A glutamate on an exposed helix marks this site on the YdhG-like domain-containing protein, with a lysine beside it and hydrophobic side chains and a loop nearby. The binder is a nanobody, numbered sequentially along its chain. All structures and binding effects here are computed, not measured.

Target sequence: MTAAEVDAYIQAQPEPQRSTLEHLRSQILAVIPEAEQCISYAMPGFRVNGRVVAGFASYNKHIGYYPHSGQVFRMMMEDLSGYEVSEKGGGVKFPIDHAVPDALIEKLIAVRMAQAFPAG

Starting nanobody: QVQLVESGGGLVQPGGSLRLSCAASGFTISSSLMTWVRQAPGKGPEWIAVILRTGEIVRTDSTKGRFTISRDNAKNTLYLQMTSLKPEDTALYYCAKGPNVRKGSGYRGPGTQVTVSS

The predicted pose of the binder on its target:
């Protein structure tokens, strides 16, 4: 159901964004295979335990990646130093035409989940 | 096939130290993100630290750097070194394959009890 909506979003994108987003979805699901895929604010999102922990959107000149927490960017400043981070918009800009490293996606999700799911 | 077995828990006085072990079988520990989680009586699960496939560590601020996750790939074993233990650290500690802290999929161990009391 919600995975079909994310598929529809990706299939509607031009190349090279479509192929790059297909790969990005695979990178995210490799870390959180149990995530519920959804559409939130008109863009694909990945929900774990009721919270969206990753999302992306397609633009003409970049892919926007959204951890849904500004604290993630503060904690990962060095890791993201090669990318444009929009603190106001809550996202980081990724290239439309090649994948970012698996290790970066793994860390973005791990840091977000650390922030999102404290005890109690 | 996947099994995780924790050990090293016990009774310790405040200020003490413990090293917990998590012996893994059925998969190669370095091929997966690995997580330590604790659950105190009457509370939900709290993740403590994760070691990424790269060996990088992400940990919760709540332990203030007192707990260190590590792994020994040759022994296929995950560790949690705990120092300066406090009564509020009393909990069941368990390891998990992946970042998901919820019980149910068979990718968590049964846990080892840590009790911090005088």
């Amino acid at each position: 159901m919600t995975a079909a909506e994310v598929d529809a979003y990706i299939q509607a994108q031009p190349e090279p964004q479509r192929s790059t987003l297909e790969h990005l979805r695979s990178q995210i699901l490799a870390v959180i295979p149990e995530a519920e895929q959804c559409i939130s604010y008109a863009m694909p999102g990945f929900r774990v335990n009721g919270r969206v922990v990753a999302g992306f959107a397609s633009y003409n000149k970049h892919i926007g990646y959204y951890p849904h927490s500004g604290q993630v960017f503060r904690m990962m400043m060095e890791d993201l130093s090669g990318y444009e981070v929009s603190e106001k918009g809550g996202g980081v800009k990724f290239p439309i035409d090649h994948a970012v490293p698996d290790a970066l996606i793994e860390k973005l999700i791990a840091v977000r989940m650390a922030q999102a799911f404290p005890a109690g | 096939q996947v099994q995780l077995v924790e050990s090293g828990g016990g009774l310790v006085q405040p200020g003490g130290s413990l090293r917990l072990s998590c012996a893994a079988s059925g998969f190669t520990i370095s091929s997966s993100l690995m997580t330590w989680v604790r659950q105190a009586p009457g509370k939900g699960p709290e993740w403590i630290a994760v070691i990424l496939r790269t060996g990088e560590i992400v940990r919760t601020d709540s332990t203030k750097g007192r707990f260190t996750i590590s792994r020994d790939n040759a022994k296929n074993t995950l560790y949690l070194q705990m120092t300066s233990l406090k009564p509020e650290d009393t909990a069941l500690y368990y390891c998990a394959k992946g970042p998901n802290v919820r019980k149910g999929s068979g990718y968590r161990g049964p846990g080892t009890q840590v009790t911090v009391s005088s």

That glutamate is target E106. Each variant swaps nanobody residues in the baseline, the best design so far, and its swaps carry forward only where stated.

In terms of predicted binding, L33N in CDR1 is a step backward from the baseline. Leucine rests against target E106, whereas the asparagine variant has no reliable placement. A shorter, polar side chain may cover the glutamate's carbon stem less well.

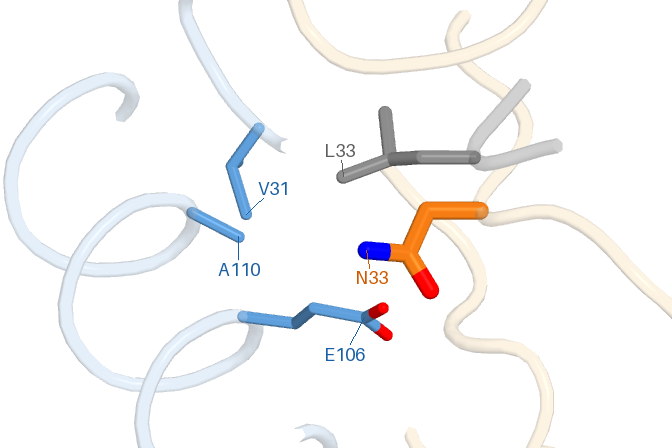
L33N near target V31, E106 and A110, with the old side chain gray, the new one orange and target residues blue. In every panel, a dashed line is a polar contact in that particular model; the description keeps to bonds found in a majority of the models.

Expected affinity after L33R is reduced. Arginine could in principle pair with target E106, but no convincing complex emerges. Taken with the asparagine result, this suggests that the position suits compact, nonpolar packing.

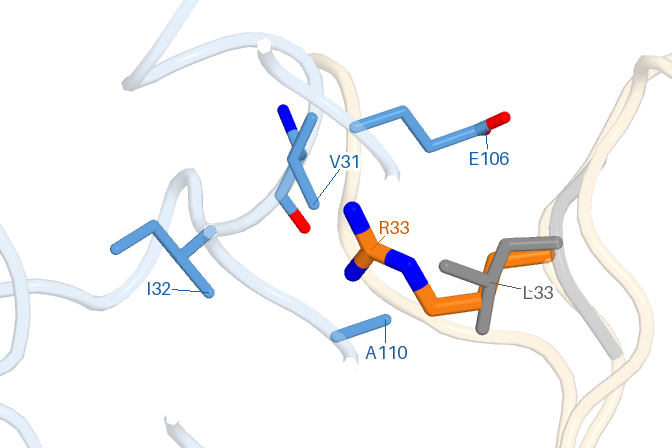
L33R laid onto the earlier pose, near target V31, I32, E106 and A110.

Against the baseline, L52Y in CDR2 with P99V in CDR3 lowers modelled affinity. L52 lies against target E106 and K107, and P99 against target V31 and M113. The variant's own contacts are uncertain, and the loss cannot be assigned to either swap from this pair alone.

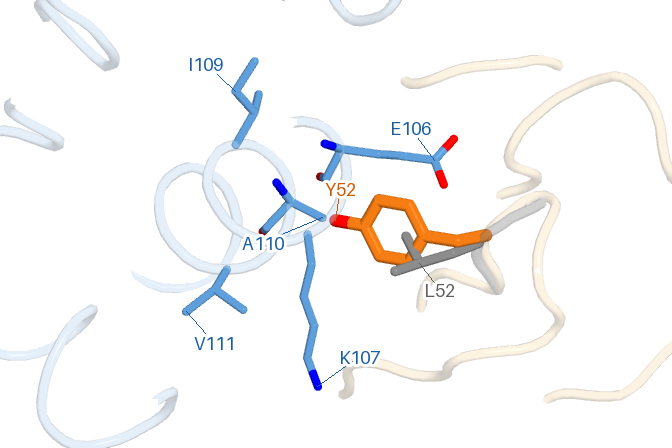
L52Y laid onto the earlier pose, near target E106, K107, A110 and V111.

Pairing P99V with N100K in CDR3 has essentially no effect on predicted binding. V99 trades proline's packing for a backbone hydrogen bond with target V31, while position 100 leaves target E34 to touch V48 and bond to N49. The nanobody shifts, gaining contacts along the helix while its R102 loses target N49, so gains and losses may cancel.

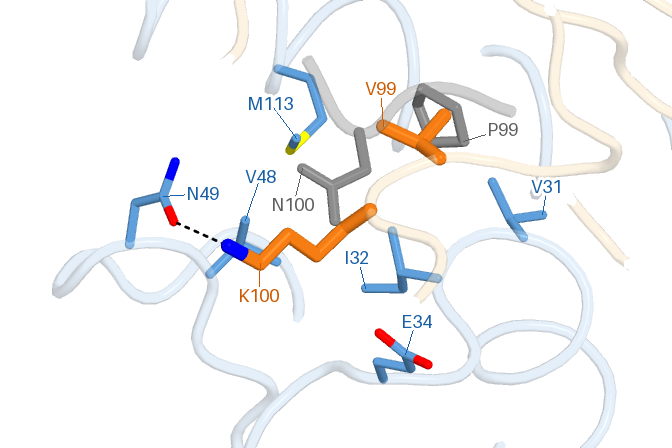
P99V and N100K near target V31, E34, V48, N49 and M113.

E56Y in CDR2 together with P99I is predicted to weaken binding. The swaps remove the acid that forms a salt bridge with target K107 and the ring that meets target V31 and M113. Either could matter, and the variant cannot be placed with confidence.

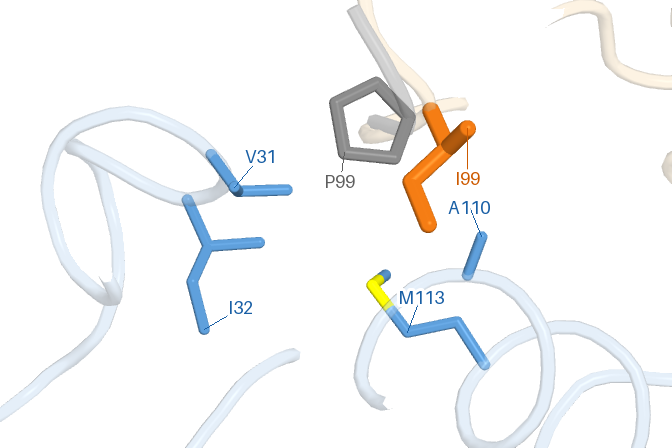
P99I laid onto the earlier pose, near target V31, I32, A110 and M113.

With L52Y introduced alone, computed affinity falls. Leucine's fit against target E106 and K107 gives way to an ill-defined complex. Tyrosine is therefore harmful by itself, perhaps through its bulk or its hydroxyl.

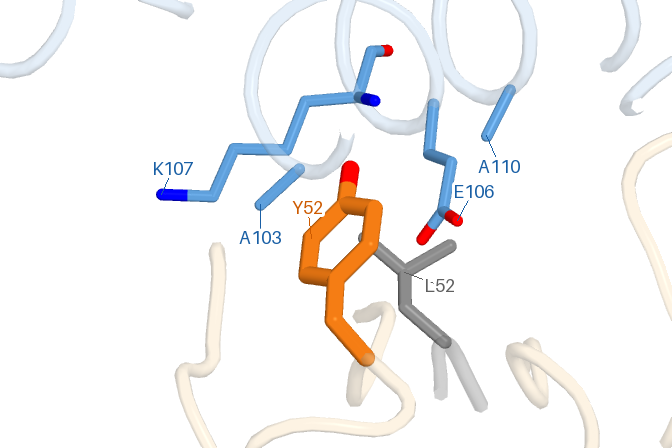
L52Y near target A103, E106, K107 and A110.

For predicted binding, the CDR3 pair N100F and K103T is a step backward. Phenylalanine cannot reproduce asparagine's side-chain hydrogen bond to target E34, while K103 has no lasting target contact to lose. That points tentatively to position 100, but the swaps are not separated and the new geometry is unresolved.

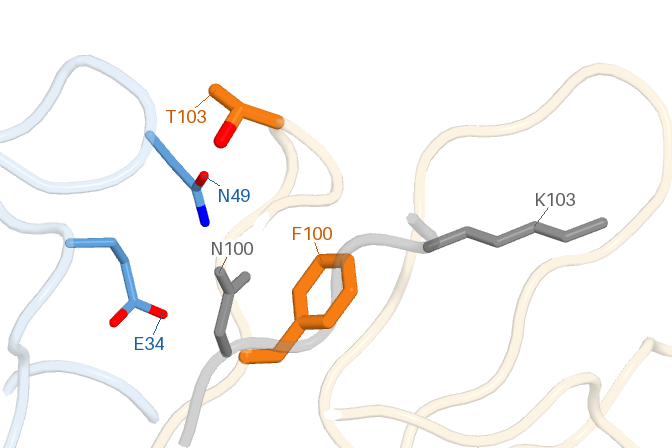
N100F and K103T with target E34 and N49.

Modelled affinity after R53K in CDR2 plus N100L is reduced. In the baseline, R53 holds target E106 by a salt bridge, packing and a backbone hydrogen bond, and N100 bonds to target E34. Lysine keeps the charge but lacks arginine's broad tip, and leucine has no polar group. With no dependable placement, either could be responsible.

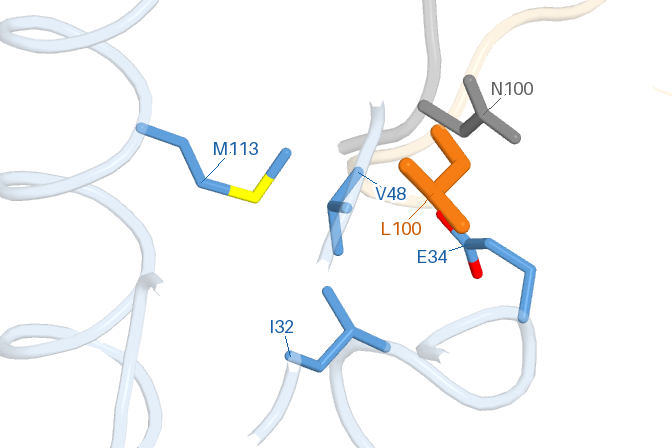
N100L laid onto the earlier pose, near target I32, E34, V48 and M113.

Relative to the baseline, L52F lowers expected affinity. As with tyrosine, no clear arrangement replaces leucine's contact with target E106 and K107. Since phenylalanine has no hydroxyl, the large, rigid ring is the likelier problem.

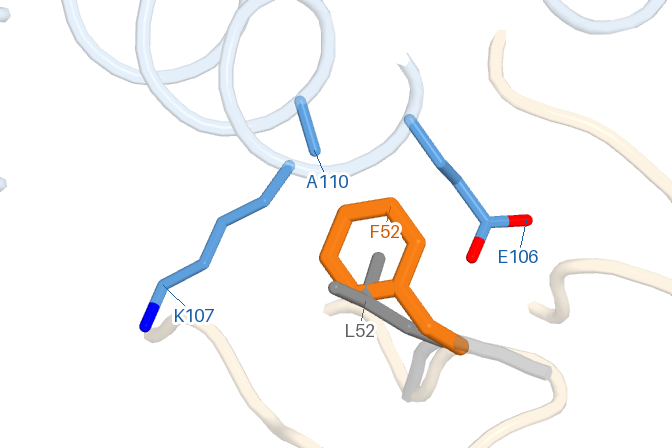
L52F laid onto the earlier pose, near target E106, K107 and A110.

V58I in CDR2 is computed to be favorable and enters the baseline. Valine sits against target V111, while isoleucine only grazes A110 and V111. An extra carbon plausibly suits this hydrophobic stretch of helix, although the contacts do not explain the gain.

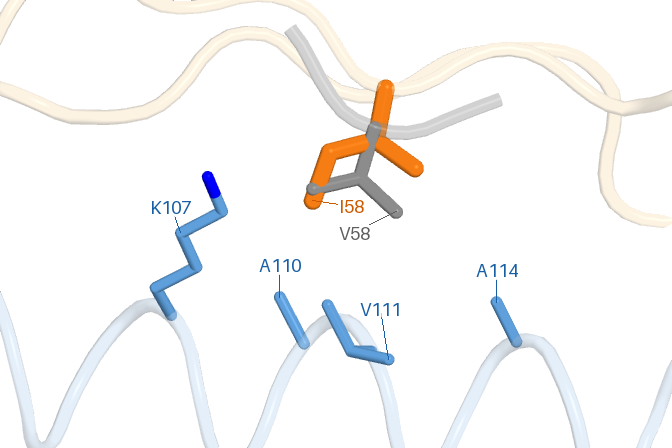
V58I near target K107, A110, V111 and A114.

P99A is predicted to strengthen binding and is kept. Proline, now touching target V31, I32 and M113, has no backbone NH. Alanine supplies one and forms a backbone hydrogen bond with V31. Nanobody R53 and R102 gain salt bridges to target D102 and E34 respectively, while N100 loses its bonds to target E34 and N49, and R102 leaves N49. Valine makes the same V31 bond alongside N100K without a net gain, so small size may also count.

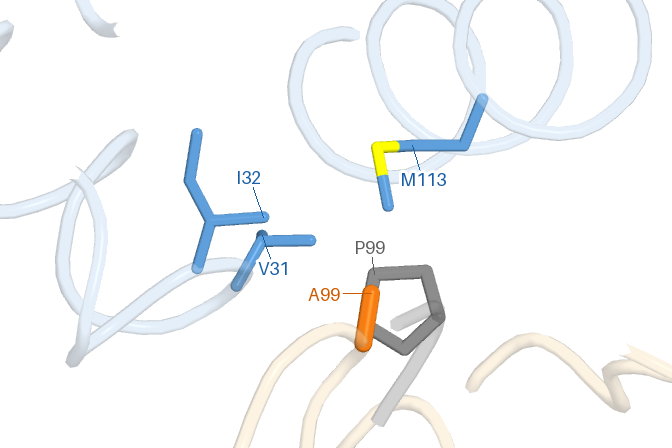
P99A near target V31, I32 and M113.

In terms of modelled binding, E56D is a large step backward. Glutamate lies along target K107 and pairs with its charge, whereas the aspartate variant finds no convincing placement. The charge is preserved, so the shorter reach is the probable cause.

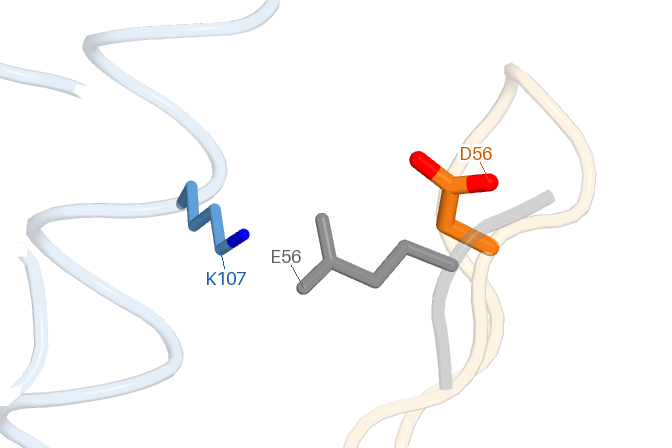
E56D with target K107.

Predicted affinity after S32H in CDR1 plus N100V is improved, and both swaps carry forward. Histidine, like serine, only brushes target E106. Position 100 moves from target V48 to P33 and E34, and nanobody Y107 also settles against P33. Better nonpolar packing on this loop is a reasonable explanation, though neither swap is tested alone.

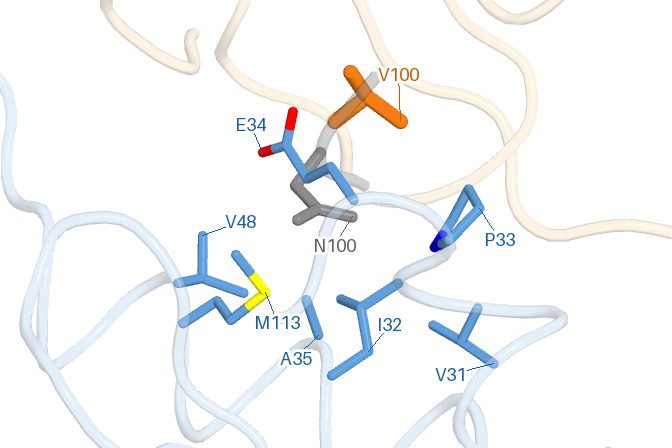
N100V near target I32, P33, E34 and V48.

Compared with the baseline, E56W sharply lowers computed affinity. Tryptophan cannot keep the salt bridge to target K107, and the complex becomes poorly defined. Along with aspartate and tyrosine, it suggests that this position needs both charge and length.

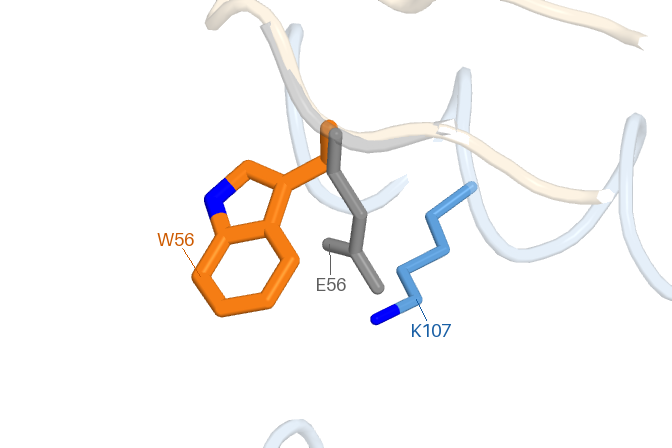
E56W with target K107.

The CDR3 pair V100G and V101T is predicted to be strongly unfavorable. Glycine gives up the packing on target P33 and E34, and position 101 exchanges its backbone hydrogen bond to E34 for contact with target V48. Nanobody L33 loses its bond to target E106, and R53 its bridge to target D102. New contacts from nanobody W47, I58 and R102 apparently do not compensate. A looser CDR3 may be the cause, but neither swap is isolated.

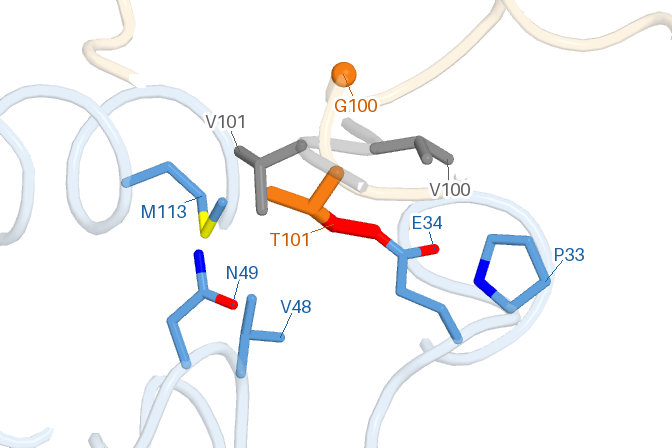
V100G and V101T near target P33, E34, V48 and N49.

With V101S introduced, expected affinity rises, and the swap is kept. Serine retains valine's backbone hydrogen bond to target E34 and adds a side-chain bond to it, while nanobody I58 closes onto target V111. A small hydroxyl beside the carboxylate probably accounts for the gain. Threonine makes no such bond, though it is seen only alongside V100G.

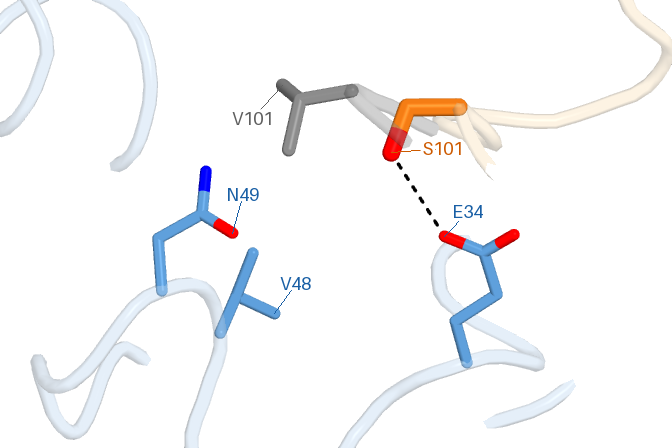
V101S near target E34, V48 and N49.

The best design combines S32H, V58I, P99A, N100V and V101S. Its interface is confidently modelled, and it is predicted to bind far better than the start.

Final nanobody: QVQLVESGGGLVQPGGSLRLSCAASGFTISSHLMTWVRQAPGKGPEWIAVILRTGEIIRTDSTKGRFTISRDNAKNTLYLQMTSLKPEDTALYYCAKGAVSRKGSGYRGPGTQVTVSS

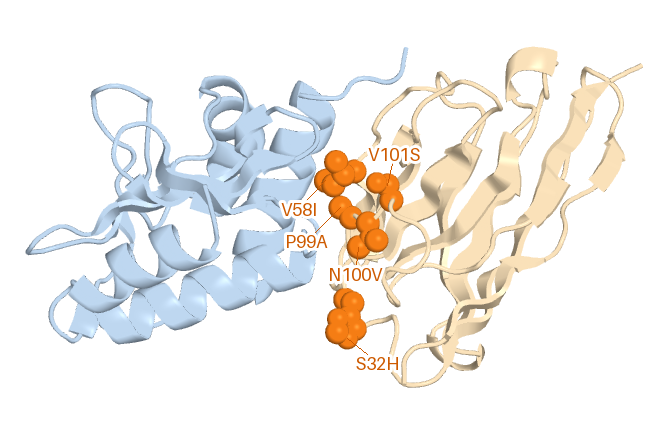
The final complex, with the target pale blue, the nanobody pale orange and the side chains that differ from the start as orange spheres.

Along the target helix, the predictions favor long, complementary charges beside aliphatic packing. Nanobody R53 pairs with target D102 and E106, and E56 with target K107. Leucines at 33 and 52 cover target E106, and isoleucine at 58 meets target A110 and V111.

At the target's V31 to E34 loop, they favor compact CDR3 residues that allow backbone hydrogen bonds: alanine at 99 against V31, valine at 100 over P33, and serine at 101 bonding to E34. Nanobody R102 and Y107 support this patch, while the contribution of H32 is unclear. The predictions argue against polar or charged side chains at 33, aromatic rings at 52, and a shorter acid or an aromatic at 56, as well as glycine at 100 combined with threonine at 101.